# A nanobody against Vibrio cholerae thiol peroxidase

The target is thiol peroxidase from Vibrio cholerae serotype O1: MTVTFQNNPVSISGSFPKVGDRLPSFTLCGADLNDLNNEDFKGKKIVMSIFPSIDTPVCSKSVKVLQNALMTRSDTVLLCVSADLPFAMSRFCTEHAVANVTNASFFREPAFTERFGVNLNEGALRGLAARAVIVADEFGVITHSELVNEITNEPDYDRILMSL

The starting nanobody, numbered sequentially along its chain, is: QVQLVESGGGMVQPGGSLRLSCAASGFPISKYPMSWVRRAPGKGPEWVSYISEDSSVKIYADSVKGRFTISRDNAKNTLYLQMNSLKPEDTALYYCARHDISKKIPETYWGQGTQVTVSS

In silico complex, binder last:
Amino acid sequence: MTVTFQNNPVSISGSFPKVGDRLPSFTLCGADLNDLNNEDFKGKKIVMSIFPSIDTPVCSKSVKVLQNALMTRSDTVLLCVSADLPFAMSRFCTEHAVANVTNASFFREPAFTERFGVNLNEGALRGLAARAVIVADEFGVITHSELVNEITNEPDYDRILMSL
Amino acid sequence: QVQLVESGGGMVQPGGSLRLSCAASGFPISKYPMSWVRRAPGKGPEWVSYISEDSSVKIYADSVKGRFTISRDNAKNTLYLQMNSLKPEDTALYYCARHDISKKIPETYWGQGTQVTVSS
């Protein structure tokens, strides 16, 4: 399977989950350096925003748009996932007034990208995650599943919000 | 018990100024990042300004940059928003918010809001 980076093909590996699937198991590093897993979100809707790095302009914009759209939804968690160290993600949030997101890193769980079908296999971005948004309901069932074909494009915010 | 009470809203003409206050109780504001958020009639919430727990970082939405100033007085346990050069599009219910970003899943606590109306 391939996506594009600046219109150039990039191979991805793994099987990207579909609407109706259960959200795959994950173990990620949270901001406090403790593990986050599926059980920490039991009973909540999850908007899982996966991206190459928080330090890119598209990631920065999408996190802010999603935070603002979701900030008053107490039943929903915005979970931001990348290879960045938790320190870098926390610094970004302080610098950009992002306070209503759960940051999570796969830096010590690299199998995450394969399990979620977002692993960039080749080129300069290899080992980073493709851009994707997965929304799961409070039972862990996927209601939105978007693998963004061109990594530098934003996700479809309207469809994300409609799936909640 | 955590409590946030906004005040200082009112009616003002375009170009005027207001200073909003948010009196906090049940926690020291010096330990938390805080924000001002507004909700215009018929619209969703819009983040306005943010201040870090030690006040070293202050950030503003583009729509208010250069006109609004966020500050805090730790001795009075109060957050402020100085609003200058007000425009009709600044009309909204203004909330202060406390962010608890140290938790495994961050939480935000809200006040009741204070109304700001900018009209001729």

All structures and binding effects described here are predicted by computation, not measured.

## CDR3 and the target's D40

The first design is K104->N + T108->K. Binder K104 forms a salt bridge with target D40, lies against L36 and hydrogen-bonds to the D35 backbone, while binder T108 grazes target N100. Under this variant, interaction with the target is predicted to be strongly disfavoured, so the starting sequence remains the template, the best design so far. No reliable pose emerges; losing the salt bridge may contribute.

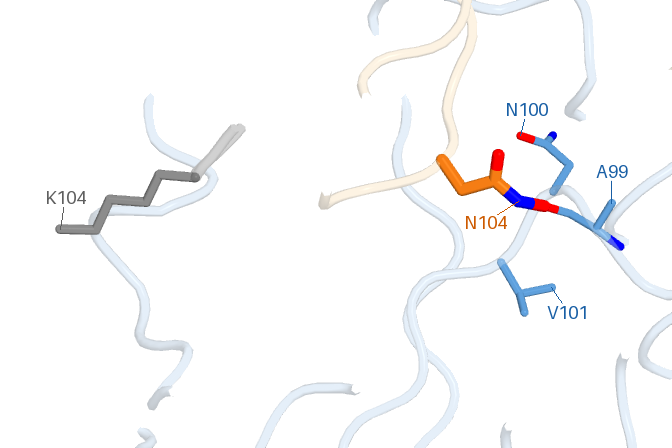
K104->N near target A99, N100 and V101, with the old binder laid onto the new pose, the old side chain gray, the new one orange and the target blue. Here and below, any dashes link polar atoms that lie close in one sampled model; the text goes by what most predictions agree on, which may be fewer bonds.

## Around target residues 94 to 97

In P33->Q + S52->T, the binder's old proline has no steady contact and its serine only brushes target T94. If these edits go ahead, the template is expected to be outperformed, so both are carried forward. Q33 lightly touches target T94 and A99, T52 still brushes T94, and binder Y50 gains a hydrogen bond to the T94 backbone. The benefit may be indirect, through better placement of Y50.

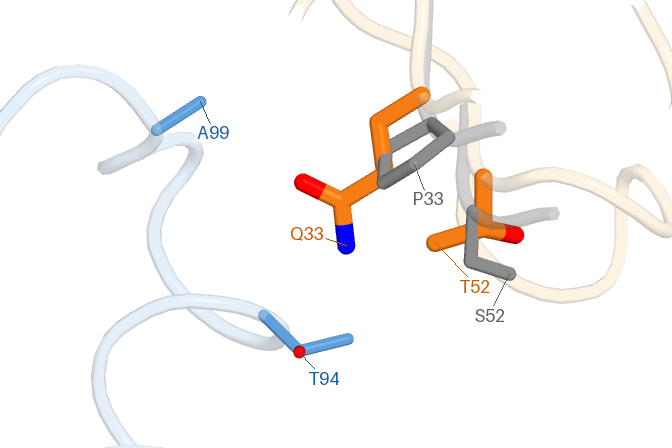
P33->Q + S52->T beside target T94 and A99.

Y50->W + I59->T replaces that tyrosine, which also rests on target A97, and an isoleucine covering target E95, H96 and A97. In the model, this variant seems to bind far less strongly than the template. W50 meets target Q67, A97 and A99, T59 keeps only A97, and binder W47 moves from A97 to N68 and M71. A larger ring without the hydroxyl, beside a smaller neighbour, probably shifts this face.

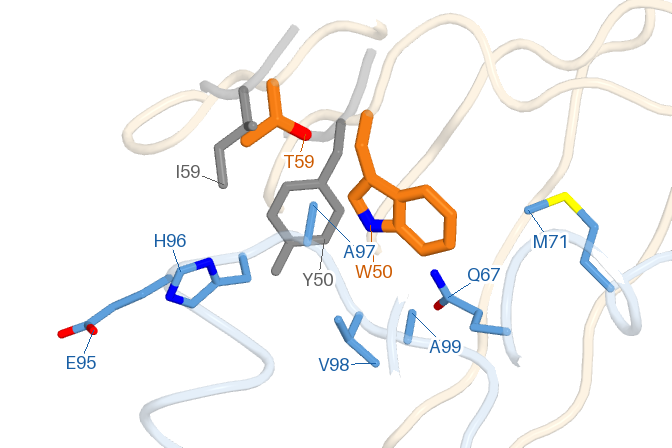
Y50->W + I59->T among target Q67, M71 and residues 95 to 99.

T52->S + S55->G + V57->I + S102->K alters peripheral binder residues, of which only T52 and V57 skim target T94. Under this variant, predicted interaction is disfavoured. I57 still skims T94, but S52 loses touch and Y50 loses its hydrogen bond, despite gains elsewhere. T52 may help support that bond, though no edit is isolated.

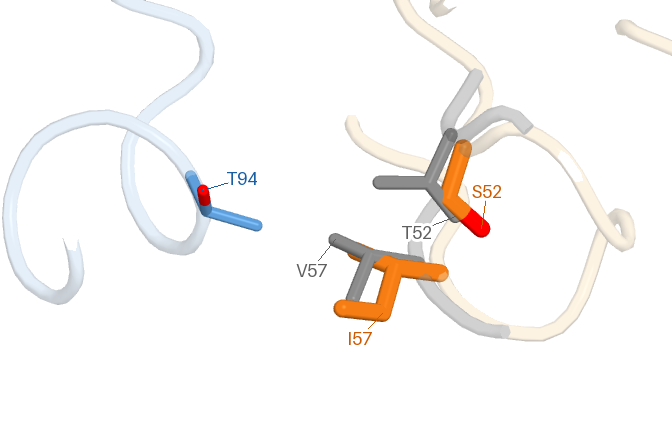
V57->I and T52->S beside target T94.

Q33->Y + Y50->W + I59->F + P106->Q changes binder residues facing target T94 to A99, plus a proline seated on target V101 and T102. If it goes ahead, the template is predicted to remain much the better binder. Q106 gains a backbone hydrogen bond to target T102, but Y33 makes no steady contact, W50 lacks the T94 bond and F59 holds only A97. Binder W47 again leaves A97, suggesting that larger rings fit poorly here.

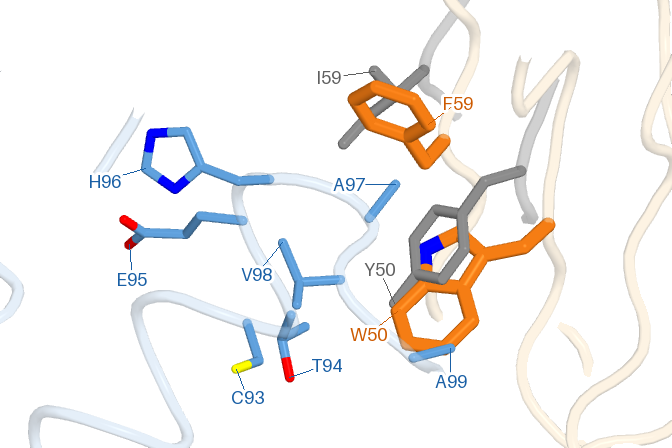
Y50->W and I59->F against target residues 93 to 99.

## Contacts across the binder's loops

In Q33->F + V57->S + K104->W + I105->K, binder Q33 and V57 start with light contacts, K104 pairs with target D40, and I105 nestles against target F41 and V77. The modelled variant seems to bind far less strongly than the template. Its pose is uncertain, but removing a salt bridge and putting charge against a hydrophobic patch are both plausible costs.

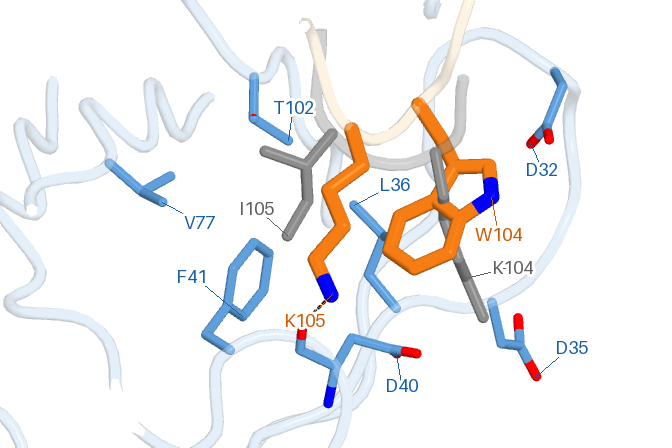
K104->W and I105->K near target D35, L36, D40, F41 and V77.

I59->E + T108->V replaces the binder's isoleucine on target E95 to A97 and its threonine near N100. Under this variant, computed interaction is strongly disfavoured. E59 forms a salt bridge with target K64 and V108 grazes M71 and N100, while binder W47 leaves A97 and Y50 loses its hydrogen bond. The new charge pair apparently cannot repay the lost fit.

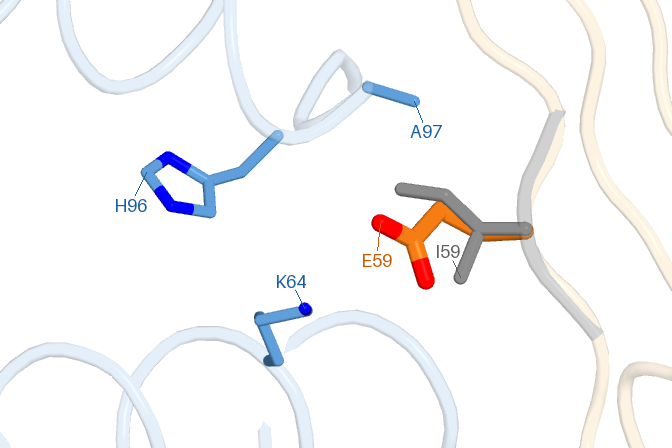
I59->E with target K64, H96 and A97, the old binder laid onto the new pose.

In Q33->P + E53->D + S55->G + I101->T, binder Q33 brushes target T94 and A99, I101 rests on A99, and the others lack steady contacts. If these edits go ahead, the template is expected to stay the better binder. P33 disengages, T101 scarcely reaches A99, and the Y50 hydrogen bond disappears. Any of these losses could contribute.

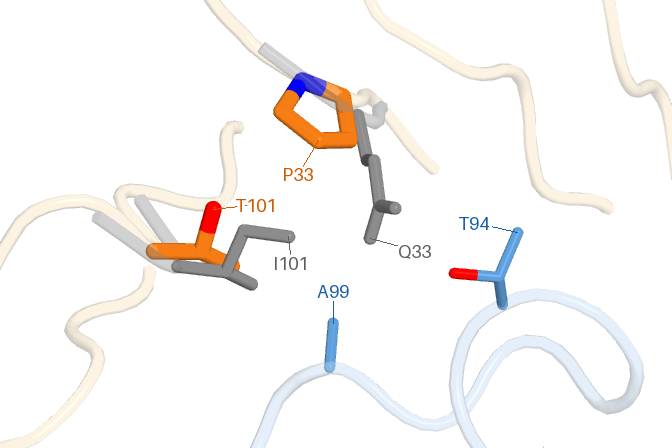
I101->T and Q33->P beside target T94 and A99.

Of the binder residues replaced in P28->S + I101->V + S102->K + E107->A, only I101 has a steady partner, target A99. This variant seems, by prediction, to bind more strongly than the template, and takes its place. Binder V101 keeps A99, A107 grazes N100, Q33 now hydrogen-bonds to T94 and I105 reaches D40, although K104 releases the D35 backbone. CDR3 may settle better, or its more positive charge may suit the acidic surface around target D40.

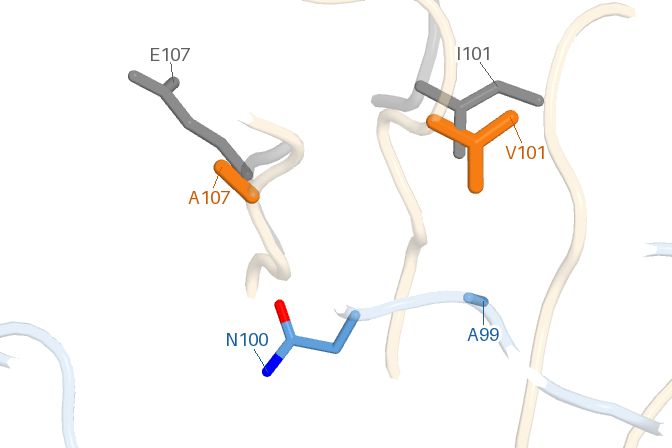
I101->V and E107->A beside target A99 and N100.

## The rim beside target T94 and E95

Q33->P + T52->S + V101->T + A107->E alters the binder's glutamine bonded to target T94, its valine on A99, and light contacts with T94 and N100. Under this variant, interaction is predicted to be disfavoured. T101 and E107 keep their predecessors' contacts, but P33 and S52 leave T94 and Y50 loses its bond there, which is the likeliest cost.

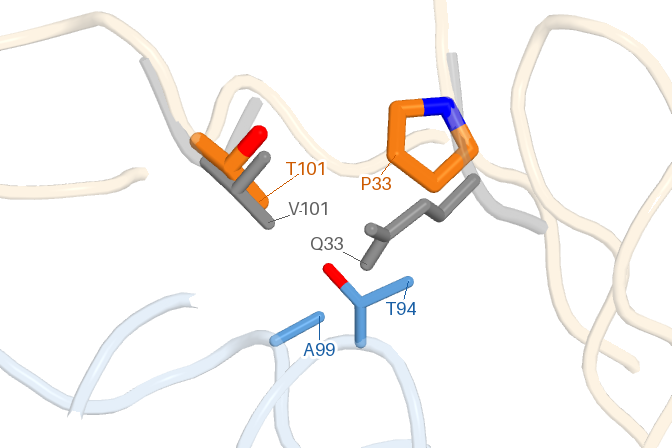
V101->T and Q33->P near target T94 and A99.

Q33->I + T108->N replaces binder residues that, in this template, hydrogen-bond to target T94 and N100 respectively. If it goes ahead, the template is computed to be by far the better binder. No dependable pose explains why, although an isoleucine side chain cannot supply glutamine's hydrogen bond.

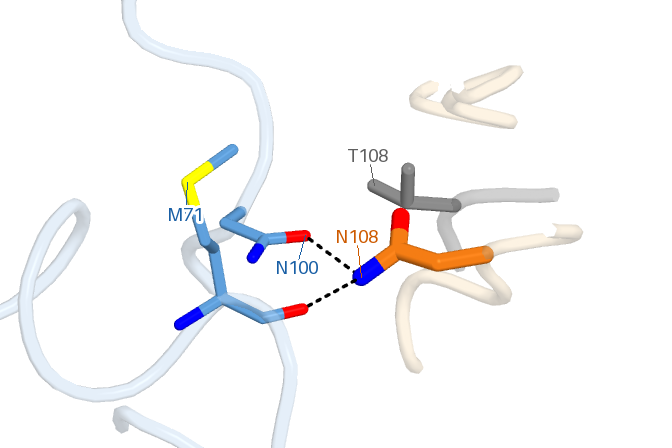
T108->N near target M71 and N100.

Q33->Y + V57->Y changes the same glutamine and a binder valine that skims target T94 and E95. The variant seems to bind far less strongly than the template in the model. Y33 hydrogen-bonds to T94 and Y57 to E95, yet binder Y50 loses its bond, I59 leaves H96 and K104 packs less against D40. The rings probably make their contacts at the expense of the wider fit.

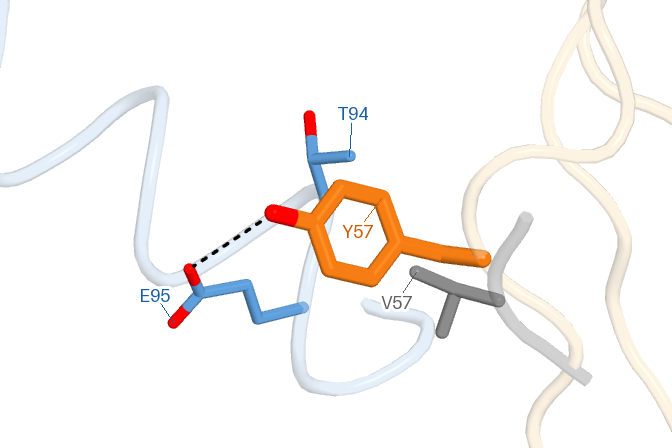
V57->Y beside target T94 and E95.

V57->I alone edits that lightly touching valine. Under this variant, predicted interaction is slightly favoured, and it becomes the template. I57 sits against target E95, its extra carbon apparently closing a small gap. This suggests that the edit was not the cause of the earlier setback that included it, though the template differed.

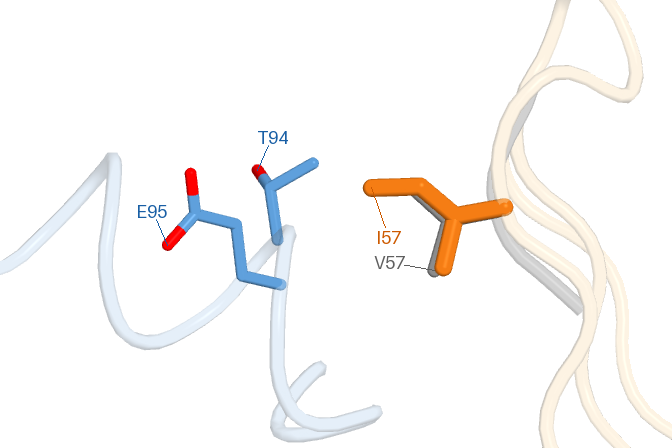
V57->I beside target T94 and E95.

Q33->T shortens the binder side chain bonded to target T94. If it goes ahead, the template is predicted to remain the better binder. T33 finds no steady partner, and binder W47 slides from target A97 to Q67. Polarity alone seems insufficient without glutamine's reach.

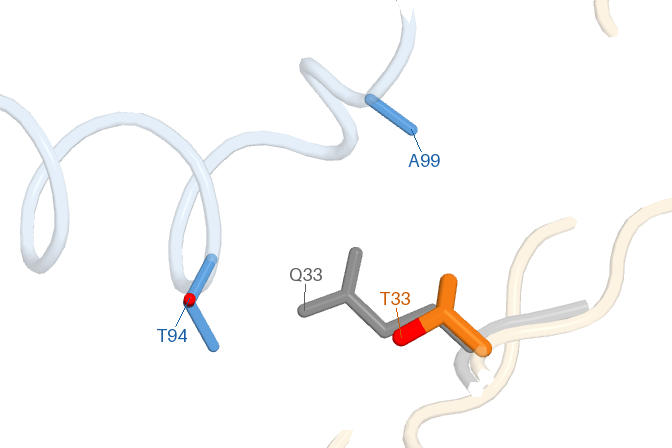
Q33->T near target T94 and A99.

## Along target residues 99 to 102

I57->T + V101->Q replaces nonpolar binder residues resting on target E95 and A99. The modelled variant seems to bind far less strongly than the template. Q101 adds a hydrogen bond to the A99 backbone, but T57 loses contact, and binder Q33 and Y50 both lose their bonds to T94. Bonds gained elsewhere apparently do not compensate.

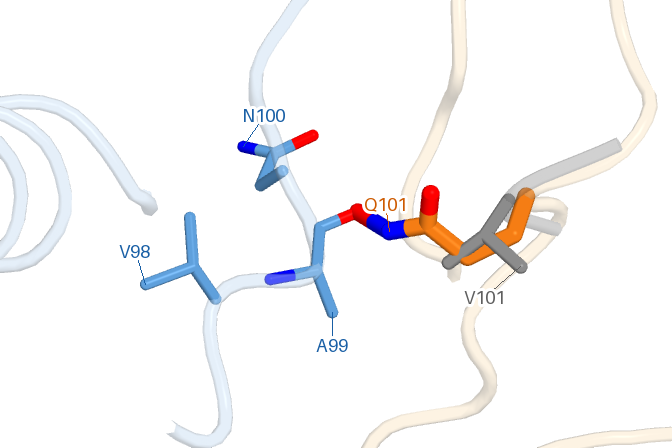
V101->Q beside target V98, A99 and N100.

Y50->H + P106->N changes the binder's tyrosine at target T94 and A97 and its proline on target V101 and T102. Under this variant, interaction is expected to be strongly disfavoured. N106 hydrogen-bonds to target A99, V101 and T102, but H50 keeps only A97, binder Q33 loses its bond and W47 leaves A97. Histidine may be too short to stand in for tyrosine, and losing proline may loosen CDR3.

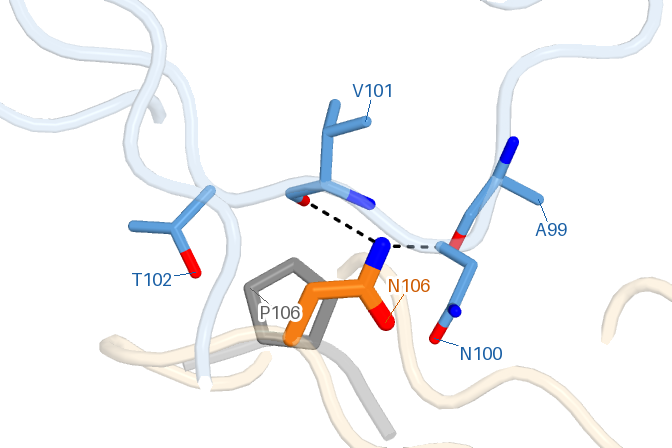
P106->N beside target A99, N100, V101 and T102.

## The whole interface

The best design carries P28->S + P33->Q + S52->T + V57->I + I101->V + S102->K + E107->A. It is predicted to bind far better than the start, with a confidently modelled interface.

Its sequence is: QVQLVESGGGMVQPGGSLRLSCAASGFSISKYQMSWVRRAPGKGPEWVSYITEDSSIKIYADSVKGRFTISRDNAKNTLYLQMNSLKPEDTALYYCARHDVKKKIPATYWGQGTQVTVSS

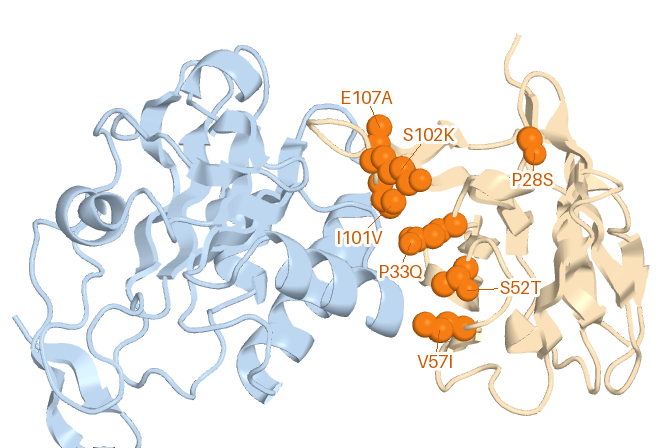
The final complex, with the target pale blue, the binder pale orange and side chains that differ from the start as orange spheres.

The predictions favour a binder that hydrogen-bonds to target T94 through Q33 and Y50, with moderately sized aliphatic residues nearby: I57 on target E95, I59 on H96 and A97, and V101 on A99. In CDR3, they favour a positive K104 against target D40, a hydrophobic I105 against F41 and V77, and P106 against target V101 and T102. The binder's framework completes the surface, with W47 on target A97 and V37, P45 and W110 around M71.

The predictions discourage larger rings at binder positions 33, 50, 57 and 59, polar replacements for nonpolar contacts, and new bonds gained at the cost of the fit around target T94 and A97. Only positions 33 and 57 are tested singly, so the other preferences are inferred from combined edits and modelled contacts.